Student: How does the starting minibinder sit on its target, a DUF488 domain-containing protein from Halobacteria?

Target: MASDCPLHETHVTAIQRGLTGLPDGTTFVGAVRRPSRGVLSAVDENHPALAPPATVLDEFERRCEEFKMRGMCAEGAHNAAWEAEGVDGRYRAYVDGESEAQAAVTRLVERLRAGEELAVVCSAETARLRSHRTVLREILSDRL

Starting binder: SLSEEEIRELVDRKLDRLGVKNLTDEQLEEAYHNFGLLYLEDGDPDNFKAEVDPNGAMIFKFPRRP

Tutor: None of these binders has been made or assayed, so structures and outcomes alike are predictions. The binder's second helix lies against target Arg33, Pro35, Arg37 and Leu40. Its second strand and the following loop run along target Asp44 to Pro48, with binder Phe60 and Phe62 making backbone hydrogen bonds. Binder Ala57 rests on target Glu100.

Student: Round one combines N34H and M58L. What happens?

Tutor: The pair ranks higher and becomes the reference, the design that further swaps build on. In the second helix, His34 keeps asparagine's contact with target Pro35 and hydrogen bond to Asn46, while binder His33 gains contact with that proline. In the strand, Leu58 only grazes the target, as methionine does. Neither swap can be credited alone.

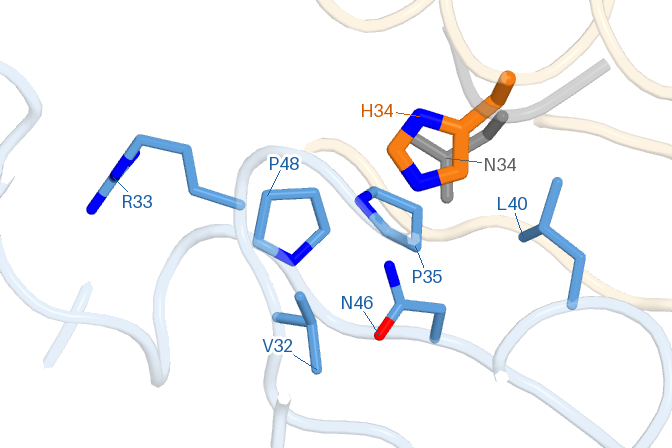
N34H near target Pro35 and Asn46, with the old side chain gray, the new one orange and target residues blue. Each close-up shows one of several predicted models, with close polar atoms joined by dashes; the description keeps to bonds found in a majority of the models.

Student: What about E26D with F60M?

Tutor: They rank far lower. Binder Asp26, shorter than glutamate, loses the salt bridge to target Arg33. Binder Met60 keeps the backbone bond to target Asn46 but loses the ring's packing against Pro48. Either loss could matter.

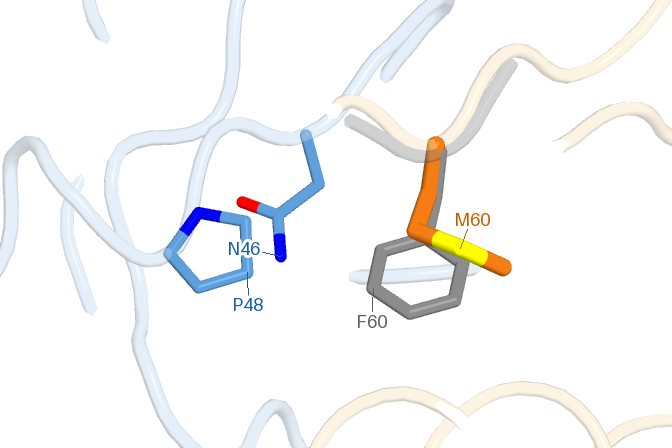
F60M beside target Asn46 and Pro48.

Student: And E41P, in the second helix?

Tutor: The calculation disfavors it. Glutamate's contact with target Arg37 disappears, though binder Leu40 picks one up. Proline lacks a backbone amide hydrogen and may unsettle the helix.

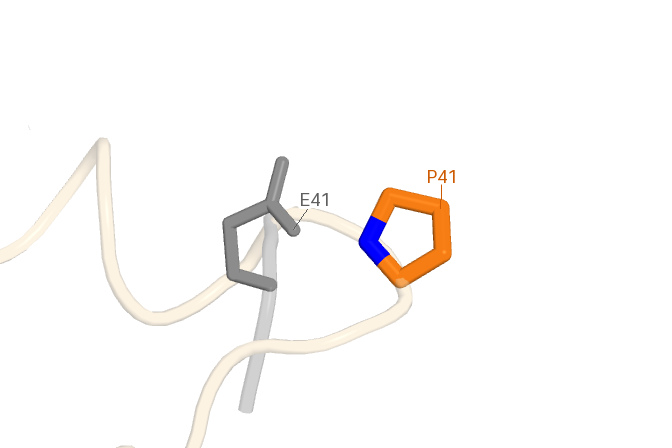
E41P, with the old binder laid onto the new pose.

Student: How does R65Y fare?

Tutor: It ranks about level, so the reference stays. Neither side chain at this tail position steadily touches the target, and a new backbone hydrogen bond from binder Leu58 to target Glu100 brings no evident benefit.

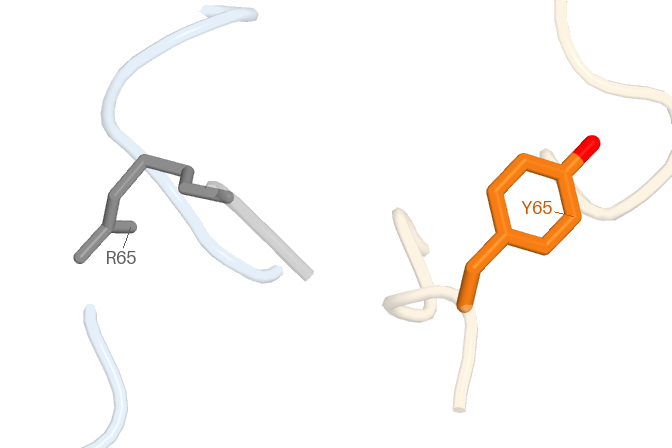
R65Y, with the old binder laid onto the new pose.

Student: What does K61R do in the second strand?

Tutor: Predicted binding is essentially unchanged. Lysine only brushes target Asp44 and Glu45, whereas arginine forms a salt bridge with Glu45. It also approaches the positive target Arg111, so attraction and repulsion may cancel.

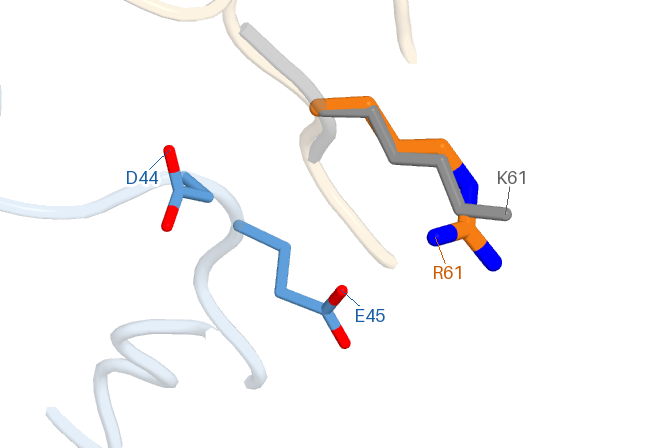
K61R beside target Asp44 and Glu45.

Student: And A57R, in the same strand?

Tutor: That design is far less likely to bind, by the model. Arginine adds a salt bridge to target Glu100, which alanine merely touches, but comes near the like charge of target Arg33. Binder Asn55 also loses contact with target Ala103. Bulk and repulsion probably outweigh the bridge.

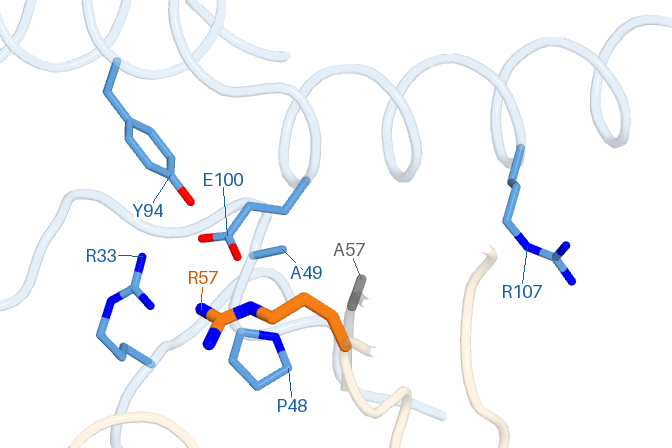
A57R among target Arg33, Ala49 and Glu100.

Student: Next door, what comes of G56L?

Tutor: It is predicted to diminish binding sharply. Glycine hardly meets the target, while leucine reaches target Ala103, but binder Gln27 loses its hydrogen bond to target Glu100. The strand may need glycine's small size or backbone freedom here.

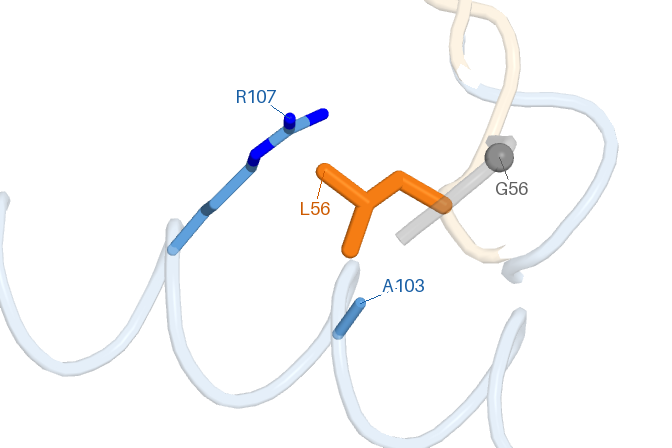
G56L near target Ala103 and Arg107.

Student: Round eight is L37V, in the second helix. What is the result?

Tutor: The calculation favors it, and it joins the reference. Leucine touches target Leu40, whereas valine touches both Leu40 and Arg37. Elsewhere, binder Gln27 and Leu58 gain contacts with target Glu100, and binder Ala57 with target Ala104. The smaller hydrophobic side chain may let the binder settle more snugly.

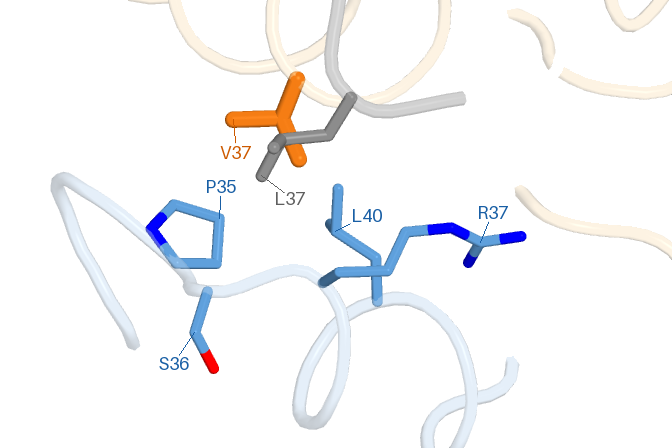
L37V among target Pro35, Ser36, Arg37 and Leu40.

Student: How about D53E together with F62D?

Tutor: That pair is strongly disfavored. In the first strand, the longer Glu53 gains a salt bridge to target Arg107. In the loop, Asp62 keeps the backbone bond to target Asp44 but gives up phenylalanine's packing against target Leu40, Val43, Glu45 and Asn46. Trading that ring for a negative charge beside acidic residues is the likelier cause, though the swaps are not separated.

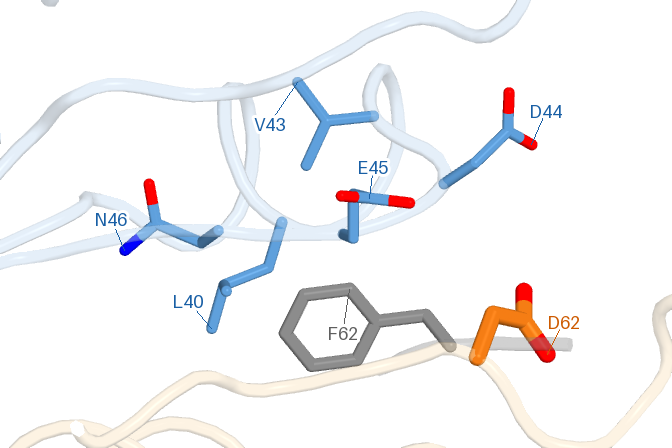
F62D beside target Leu40 and Val43 through Asn46.

Student: What happens with L38A in the second helix?

Tutor: The ranking hardly moves, and leucine stays. Alanine gives up most of the contact with target Leu40, which this reference apparently tolerates.

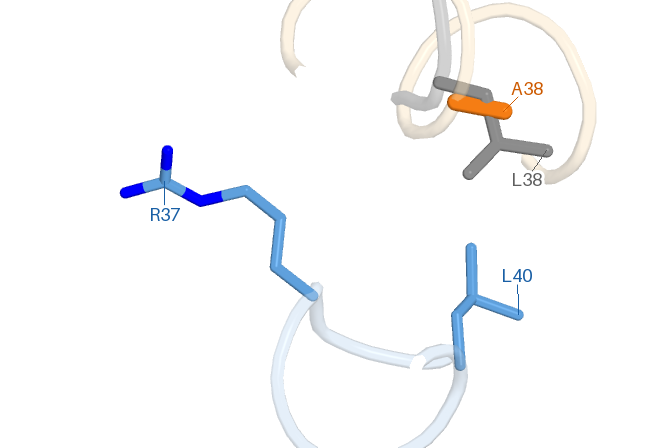
L38A near target Arg37 and Leu40.

Student: Back in the second strand, what about A57V?

Tutor: It is predicted to boost binding and is carried forward. In this reference alanine touches target Ala104, while valine spans Glu100, Ala103 and Ala104. Valine suits strands, and it plausibly fills the space against this target helix without arginine's length or charge.

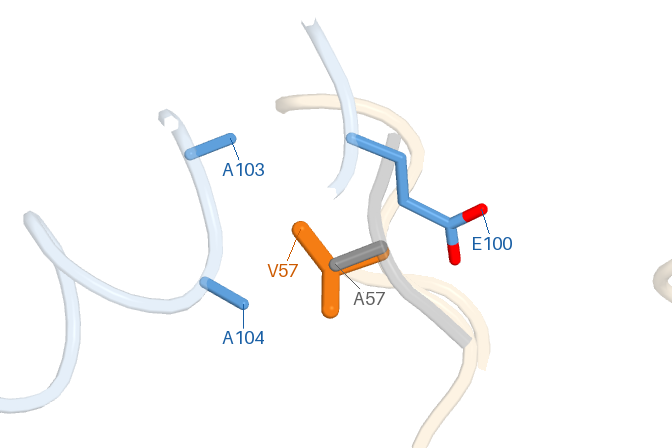
A57V against target Glu100, Ala103 and Ala104.

Student: And F48E, in a binder loop?

Tutor: This ranks higher and becomes the reference. Phenylalanine lies against target Leu40, whereas glutamate has no lasting contact with the target. The contacts don't explain the gain.

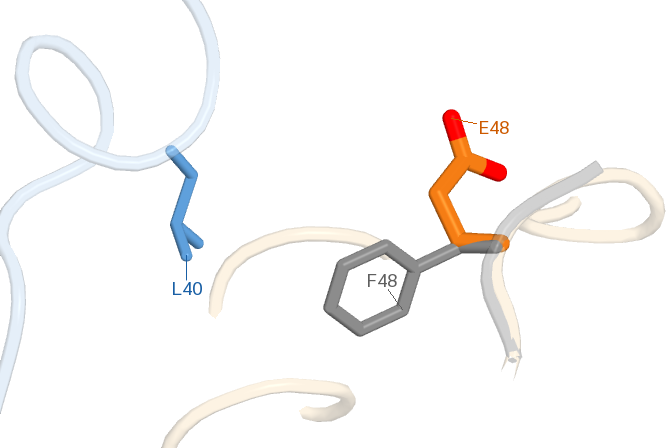
F48E near target Leu40.

Student: What does E41W do?

Tutor: It makes no appreciable difference to the ranking, so glutamate stays. Tryptophan likewise leans on target Arg37, though binder Leu38 loses its contact there. This helix position seems not to need a negative charge, which fits a backbone explanation for proline's result.

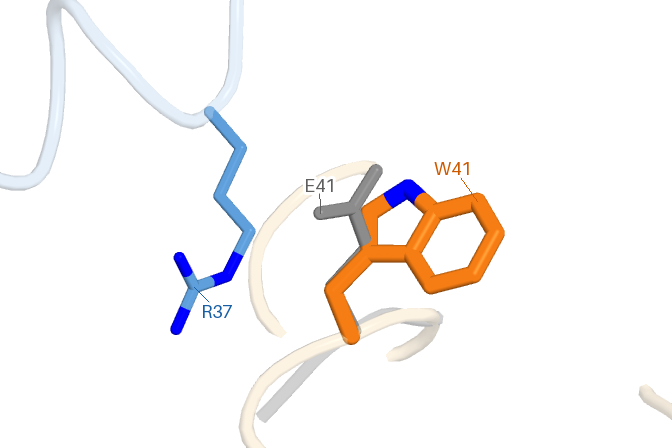
E41W beside target Arg37.

Student: How does G43L fare, in the loop after that helix?

Tutor: By the model, it is less likely to bind. Leucine reaches target Arg37, which glycine does not, but binder Leu38 and Asp42 lose their contacts with that arginine, including a salt bridge. Replacing a flexible glycine may distort the end of the helix.

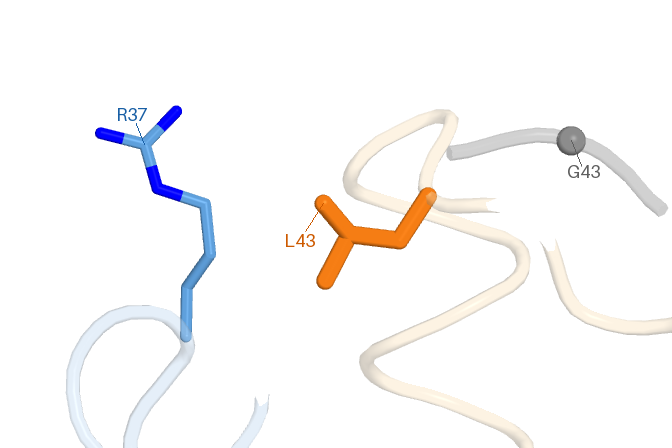
G43L near target Arg37, with the old binder laid onto the new pose.

Student: And G43L combined with F62M?

Tutor: This also ranks lower than the reference. The same contacts with target Arg37 are lost, and binder Met62 keeps most of phenylalanine's contacts but misses target Leu40. Since G43L is disfavored alone, methionine's share is unclear.

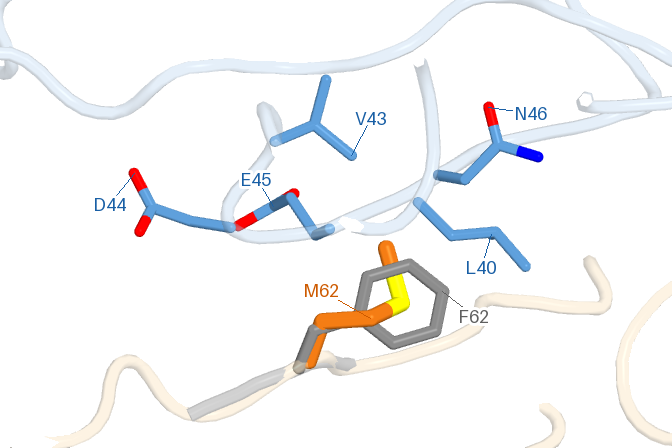
F62M beside target Leu40 and Val43 through Asn46.

Student: Round sixteen repeats L38A on the current reference. What happens?

Tutor: This time it is predicted to diminish binding. Binder Leu38 now touches target Arg37 as well as Leu40, and alanine holds neither. With binder Phe48 gone, leucine's cover of target Leu40 may matter more. A swap's effect can depend on the sequence around it.

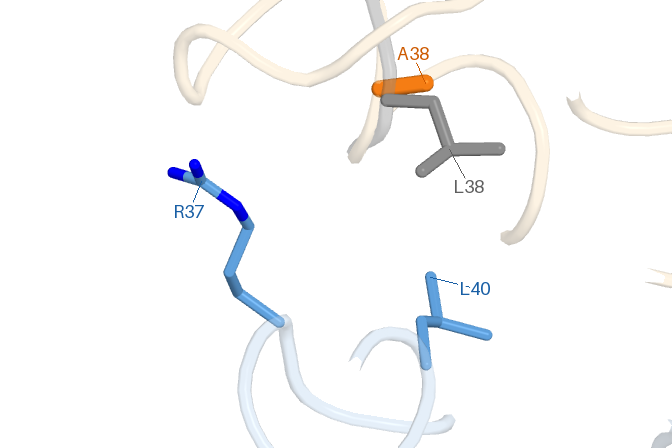
L38A beside target Arg37 and Leu40.

Student: What about R17E, in the first helix?

Tutor: The calculation disfavors it. Neither residue steadily touches the target. Binder Arg64 loses packing against target Asp44 and binder Ile59 gains some against target Arg107, but these shifts offer no clear explanation.

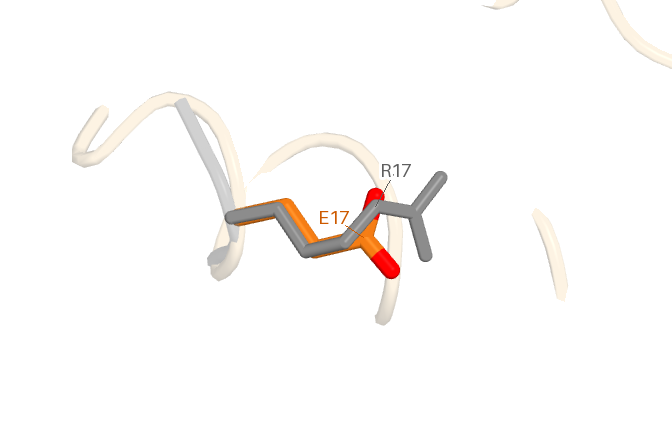
R17E, with no target residue close enough to draw.

Student: And D42L, in the second helix?

Tutor: It ranks about the same and is not kept. Aspartate's packing and salt bridge with target Arg37 vanish, but binder Glu41 forms a bridge to that arginine, perhaps compensating.

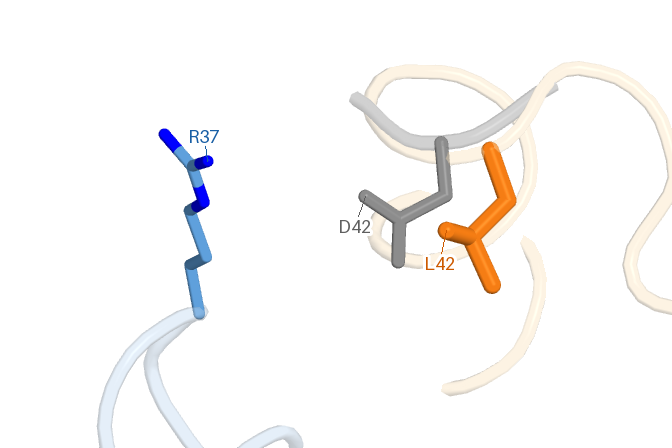
D42L near target Arg37.

Student: Which design comes out best overall?

Tutor: The one from round twelve, carrying N34H, L37V, F48E, A57V and M58L. It ranks far higher than the start, and its interface is predicted with confidence.

Final binder: SLSEEEIRELVDRKLDRLGVKNLTDEQLEEAYHHFGVLYLEDGDPDNEKAEVDPNGVLIFKFPRRP

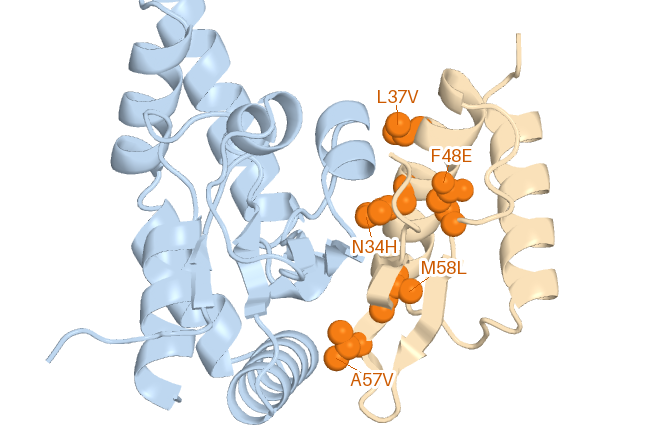
The final complex, with the target pale blue, the binder pale orange and side chains that differ from the start as orange spheres.

Student: So what does this target want from a binder?

Tutor: The predictions favor a strand and loop that hydrogen-bond to the backbone of target Asp44 and Asn46, with binder Phe60 covering target Pro48 and binder Phe62 reaching target Leu40. At binder position 57, they favor a compact hydrophobic residue such as valine against target Ala103 and Ala104.

Along the binder's second helix, they favor Val37 and Leu38 over target Arg37 and Leu40. The best design also has Glu26 and Glu30 pairing with target Arg33, and His33 and His34 against target Pro35. Binder Glu41 and Asp42 can each give up their charge at little predicted cost, and binder position 48 does better as glutamate than as phenylalanine.

The predictions argue against proline at binder position 41, arginine at 57, glutamate at 17, and leucine in place of Gly43 or Gly56. They also discourage removing the rings at 60 and 62, although that evidence comes only from paired swaps.